The target was a bacterial acyl carrier protein from Pseudomonadota, a small helical protein of the kind that holds growing acyl chains during biosynthesis. Its site was a mostly helical surface, with exposed nonpolar side chains bordered by acidic ones.

Target sequence: MNSASDRYLQQLSALLKDFTQDWDSATDEPITRETRLFADLSFESIDIIQLIVAIQEEVVKRNVPFDSLLMKEGRYVDDLSVGQIADHLAAQAG

The starting design, an 83-residue minibinder: SFYLTIRRVIALYVSIHYPDVRVEVFYEPGSDAWILLTFRGREYWFRVLASELRQGLNNRVVREVAKEFVRDLERFVDEVRAQ

The two are predicted to dock like this:
């Protein structure tokens, strides 16, 4: 139970709904901690980058680093869940 | 601003996916923005129109410009690699 992570999850959910509202893949399904960016929301590589910038500008309002989230053991991750992003923000920004 | 957002998206994308490509941005308010890509001694100029830059933060428009840039970047790199 991490209240900072839960607050970020709510902000990320709102941002992601706005972010994807005009996409062909848009859906009414709720965004949860388990929602995957590539698998569930049909993100492309550039969309991840745009999301990171939007988070830095609109959610945390500073340049929180994302390299440790994007890369594990010298390799780029295959996908990210919204919960992983929320937890990352809580750890980096409080 | 739209300009700062698209500049950051482009810079971050290139740094992650194409670290061997150099990116230089040329912009003055009121004018088109120009992005110079340099790879293995070859150059490519990408333009962002002043009309696009005047829009407020609109994620759909940022996405459209970013996708156009990625297509041009990938084509440029592929062409240089084929030479």

Every structure and binding outcome here was computed, and nothing was measured. The binder's first helix lay along the target's I46, I49, I52 and V53, reaching E57 at one end and Y76 at the other. Its third helix also covered target I46 and faced F19, W23, Q50 and several acidic residues. Each round made one edit to the binder and was compared with the baseline, the best design up to that point.

Round 1 tried I16Q in the first helix, where isoleucine rested against target Y76 and formed a backbone hydrogen bond to it. The edit was predicted to impair binding. Glutamine kept both interactions, but binder H17 lost its hydrogen bond to target S45. A flexible, polar side chain probably suited this aromatic neighbour less well.

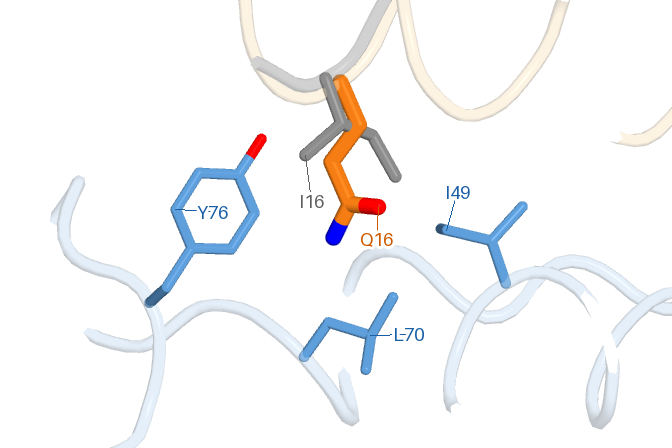
I16Q near target I49, L70 and Y76, with the old side chain gray, the new one orange and target residues blue. These views use one predicted model apiece and draw its polar contacts as dashes; a bond that most other predictions lack is treated as absent in the text.

Round 2 shortened the same isoleucine, beside target Y76, with I16V. Computed binding went up, and this became the baseline. Valine made the same contacts, so they did not explain the gain, though a compact, branched nonpolar group may have fitted the space more easily.

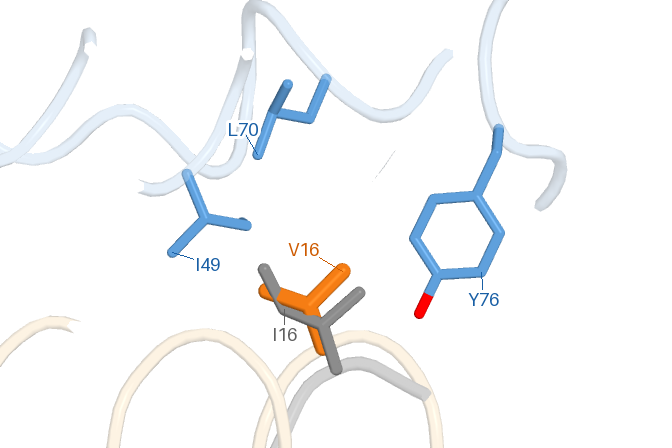
I16V with target I49, L70 and Y76.

R8H, in round 3, replaced a first-helix arginine that lay against the target's V53 and E57, formed a salt bridge with E57 and hydrogen-bonded to its Q56 and N63. Predicted affinity decreased sharply. The variant could not be placed reliably on the target. Histidine, shorter and mostly uncharged, probably could not sustain that polar network.

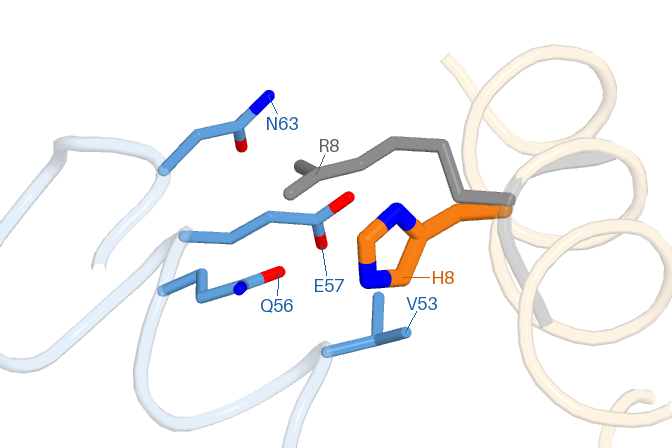
R8H laid onto the earlier design's pose, with target V53, Q56, E57 and N63.

Round 4 moved to the third helix with N59P. The asparagine touched target F19 and made a backbone hydrogen bond to target Q50. The modelled interaction got much weaker, and no dependable arrangement of the complex emerged. Proline lacks a backbone NH and restricts the chain, so it may have disrupted that bond or the local helix.

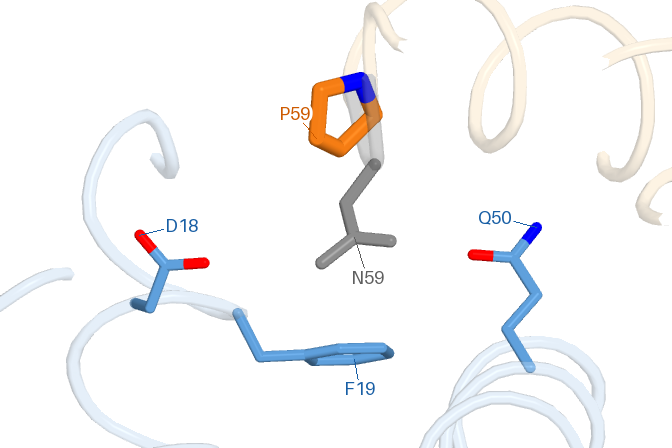
N59P with target D18, F19 and Q50.

In round 5, F26Y added a hydroxyl to a residue of the first strand that had no consistent contact with the target. Computed binding stayed about level, and the edit was not kept. Tyrosine likewise remained outside the interface.

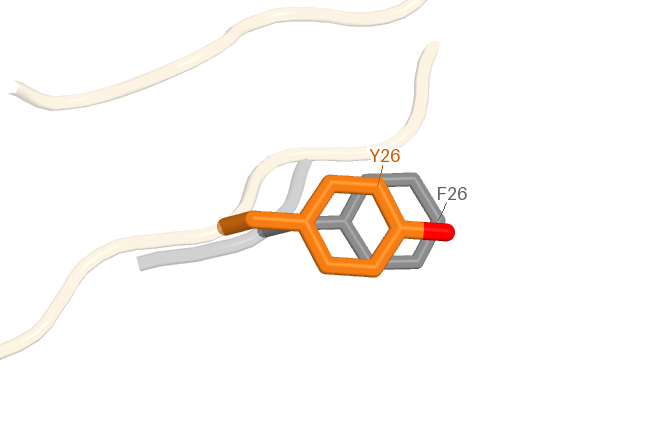
F26Y, with no target residue close enough to draw.

Round 6 tested N59L at the asparagine next to target F19 and Q50. It was predicted to diminish binding. Leucine preserved the F19 contact and the backbone bond to Q50, leaving no obvious cause. With target D18 nearby, the position may have preferred a side chain capable of hydrogen bonding.

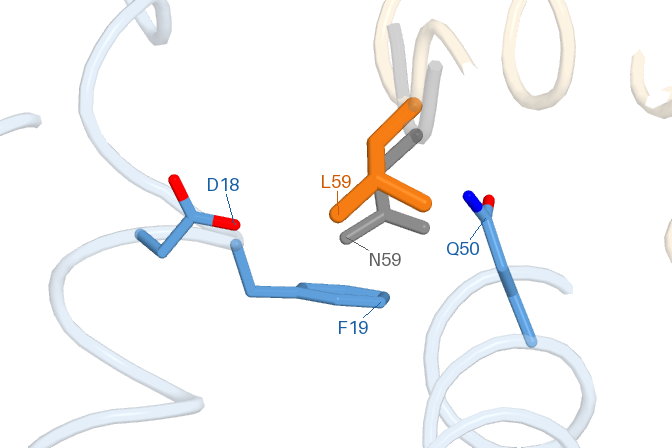
N59L with target D18, F19 and Q50.

The edit in round 7 was K67A, at a third-helix lysine that paired with target E44 and leaned on target I46. Computed binding went down steeply. The binder's placement became uncertain, plausibly because alanine supplied neither the positive charge for the glutamate nor the long carbon chain for the isoleucine.

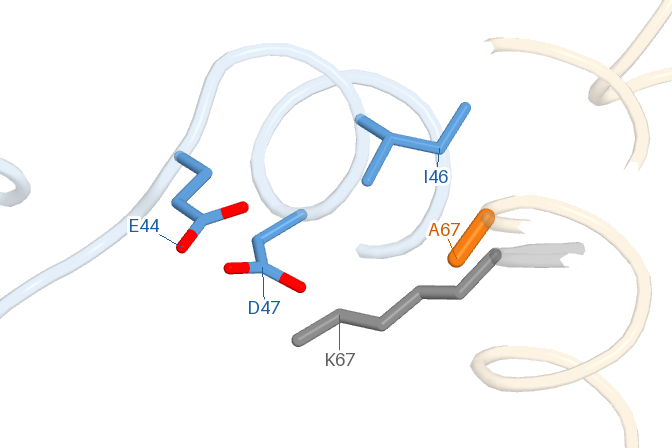
K67A with target E44, I46 and D47.

Round 8 lengthened the valine against target Y76 with V16M. Predicted affinity decreased. Methionine kept the Y76 interactions and also reached the target's I49 and L70, so touching more residues was no guarantee of a gain. Together with the isoleucine and glutamine results, this suggested that the spot favored a short side chain.

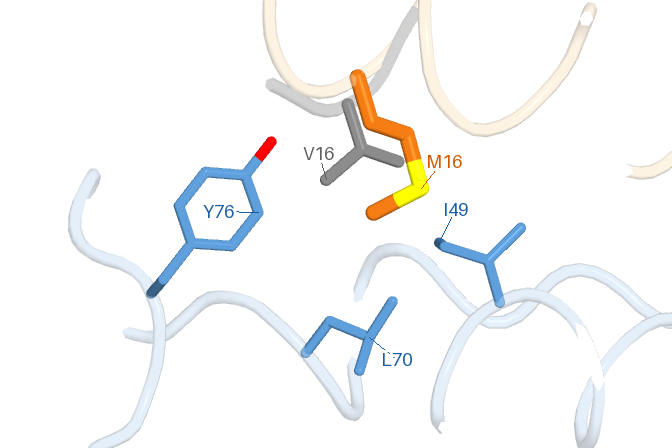
V16M with target I49, L70 and Y76.

V62F came in round 9, enlarging a third-helix valine that sat against target Q50. The modelled interaction got weaker. Phenylalanine still met Q50, and binder V9 gained contact with target I46. However, binder T5 lost its hydrogen bond to target E57, binder N59 its backbone bond to Q50, and binder R60 its close packing with target D22. The bulky ring probably nudged both helices out of position.

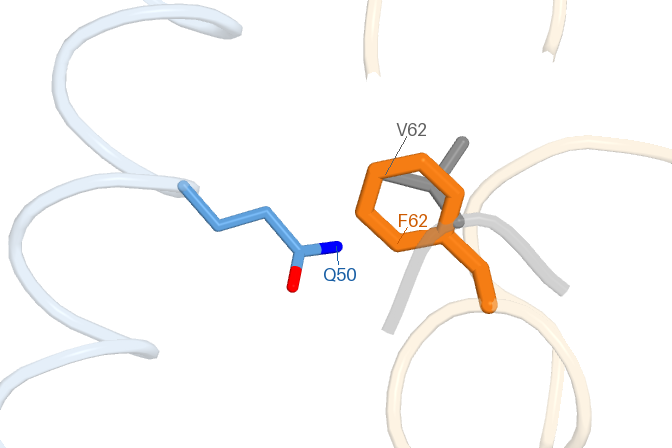
V62F with target Q50.

Round 10 made N59M, again at the asparagine contacting target F19 and Q50. This was predicted to impair binding. Methionine only grazed those residues, and target Q50 now touched binder R63 instead of binder V62. As with leucine, a nonpolar replacement seemed a poor match for this partly acidic corner.

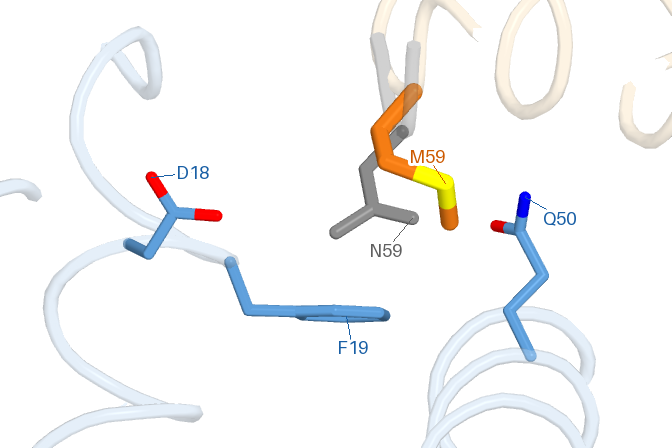
N59M with target D18, F19 and Q50.

In round 11, R63Y replaced the third-helix arginine that lay on target W23 and formed a salt bridge with target D47. Predicted affinity fell by a large margin, and the model no longer settled on a credible complex. Arginine can stack on an aromatic ring while pairing with an acid, and the loss of its charge was a likely cause.

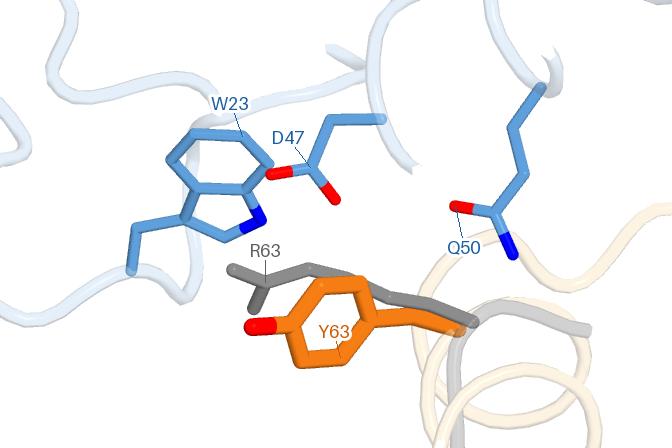
R63Y with target W23, D47 and Q50.

Round 12 tried R63K at the same arginine between target W23 and D47. Computed binding went down, though less than with tyrosine. Lysine held the salt bridge to D47 but missed W23, and binder K67 slipped off target I46. Charge appeared to do part of the job, with arginine's flat guanidinium group needed for the rest.

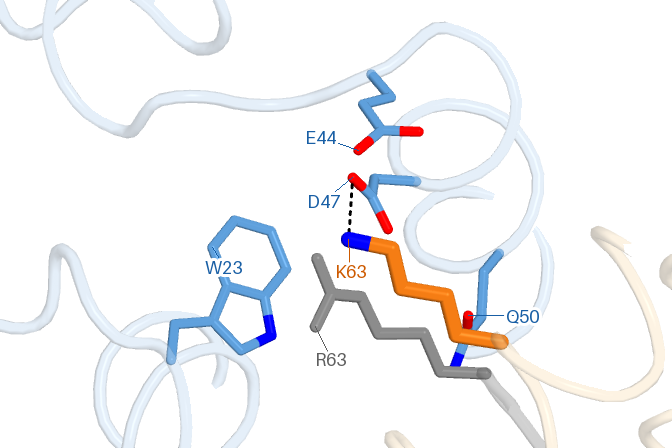
R63K with target W23, E44, D47 and Q50.

Round 13 added one carbon with V70I, at a third-helix valine touching target I46. The edit was predicted to diminish binding severely. No trustworthy bound structure remained to show why. Since binder Y13, A66 and K67 also surrounded I46, there may have been no room for the extra carbon.

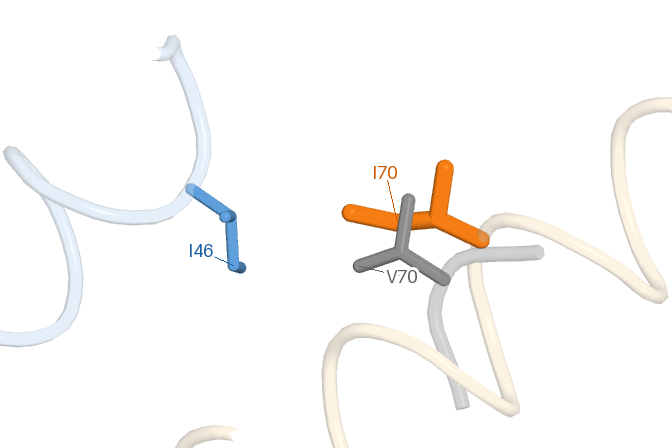
V70I with target I46.

L12E, in round 14, changed a first-helix leucine nestled against the target's I49 and I52. The modelled interaction got far weaker, leaving the docking in doubt. Burying a carboxylate against nonpolar side chains is costly, and the target's surrounding negative charge probably added to the penalty.

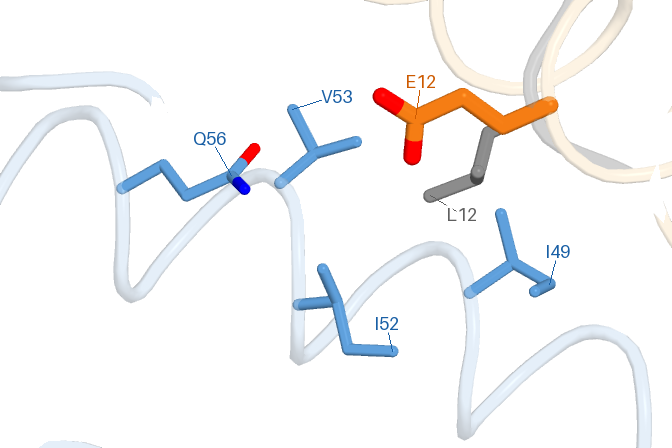
L12E with target I49, I52, V53 and Q56.

Round 15 tested H17F in the first helix. In the baseline, this histidine made only marginal contact with the target's S45 and Y76. Predicted affinity increased, and H17F was carried forward alongside I16V. Phenylalanine settled against target S45, I49 and Y76, apparently covering the edge of the nonpolar patch better than the more polar ring had.

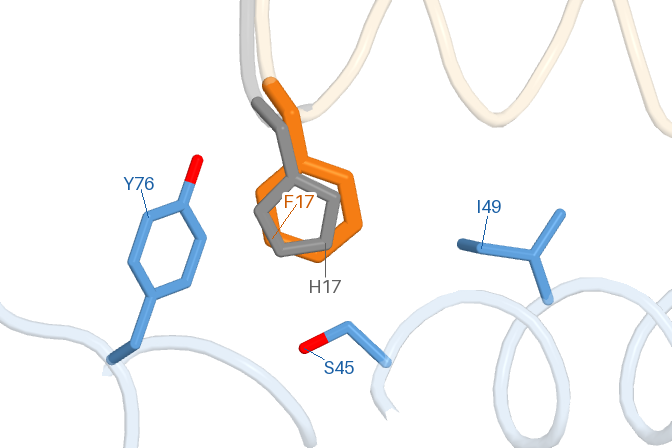
H17F with target S45, I49 and Y76.

Round 16 returned to the asparagine beside target F19 and Q50 with N59H. It was predicted to boost binding and joined the baseline. Histidine retained the F19 contact and the backbone bond to Q50 while hydrogen-bonding to the target's D18 and E58. Binder T5 also drew against target E57, although binder F17 lost touch with target Y76. A polar ring probably served both the aromatic and the acidic neighbours, as leucine and methionine could not.

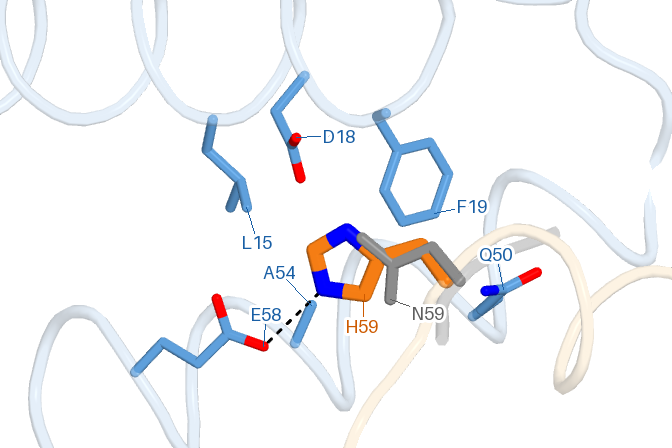
N59H with target L15, D18, F19, Q50, A54 and E58.

In round 17, L49P altered a binder loop residue with no lasting target contact. Predicted affinity was essentially unchanged, so the baseline stood. Proline made no steady contact either, and the loop seemed to tolerate its rigidity.

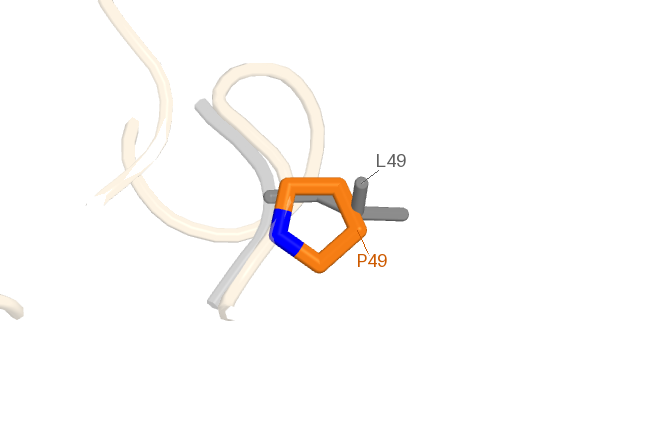
L49P, with no target residue near enough to show.

Round 18 made L4E early in the first helix, where leucine just brushed target E57. The modelled interaction remained about as strong, and the edit was dropped. Glutamate brushed E57 just as lightly, presumably staying exposed enough for its charge to matter little.

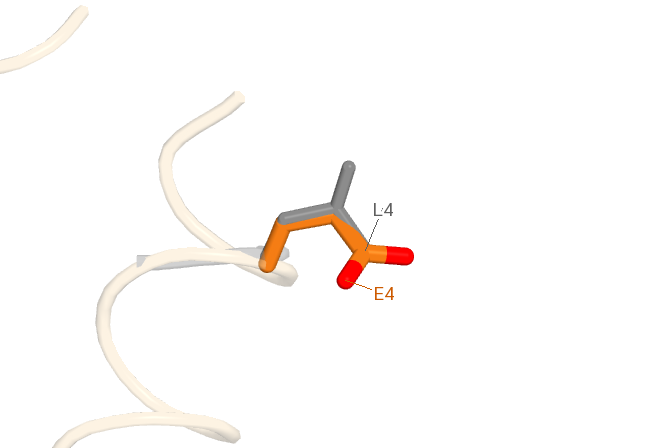
L4E, with no target residue within drawing range.

Round 19 reversed a charge in the second helix with R54E, at an arginine that did not regularly meet the target. Computed binding hardly moved, and the baseline was retained. The glutamate also stayed clear of the target, which probably explained the indifference.

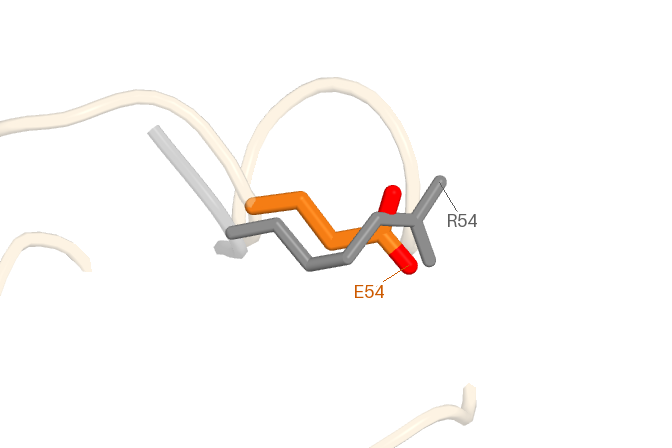
R54E, with no target residue close enough to appear.

The best design was the baseline from round 16, carrying I16V+H17F+N59H. Its predicted binding was far stronger than that of the starting design, and its interface was modelled with confidence.

Final sequence: SFYLTIRRVIALYVSVFYPDVRVEVFYEPGSDAWILLTFRGREYWFRVLASELRQGLNHRVVREVAKEFVRDLERFVDEVRAQ

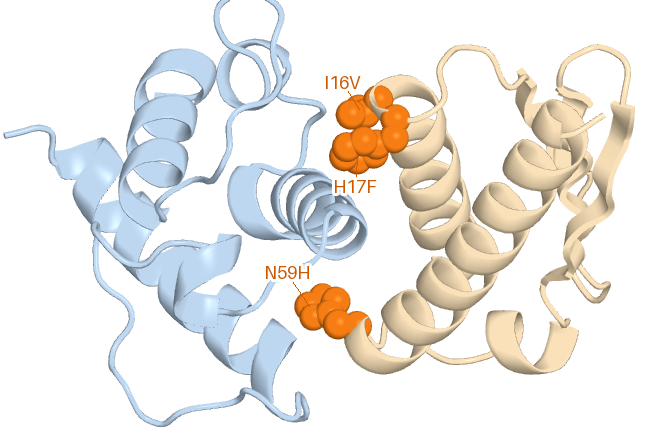
The final complex, with the target pale blue, the binder pale orange and the side chains that differ from the start as orange spheres.

Overall, the predictions favored a snug nonpolar centre over the target's I46, I49, I52 and V53. On the binder, this meant leucine at 12, a compact valine at 16 beside target Y76, phenylalanine at 17 over target S45 and I49, and valines at 62 and 70. Binder V9, Y13 and A66 contributed too, but were never varied.

Around that centre, the predictions favored long, positive side chains that both paired with an acid and lay against a nonpolar or aromatic neighbour: binder R8 with target E57 and V53, binder R63 with target D47 and W23, and binder K67 with target E44 and I46. Binder R60, also untested, paired with target D22. Binder position 59 did best with histidine, a polar ring that reached target D18, F19 and E58.

The binder edits to avoid, by these predictions, were an acid at 12, longer or bulkier residues at 16, 62 and 70, proline or aliphatic residues at 59, and the loss of the positive side chains at 8, 63 and 67, with even lysine falling short at 63. The edits at binder positions 4, 26, 49 and 54, at or beyond the margin of the interface, made little computed difference.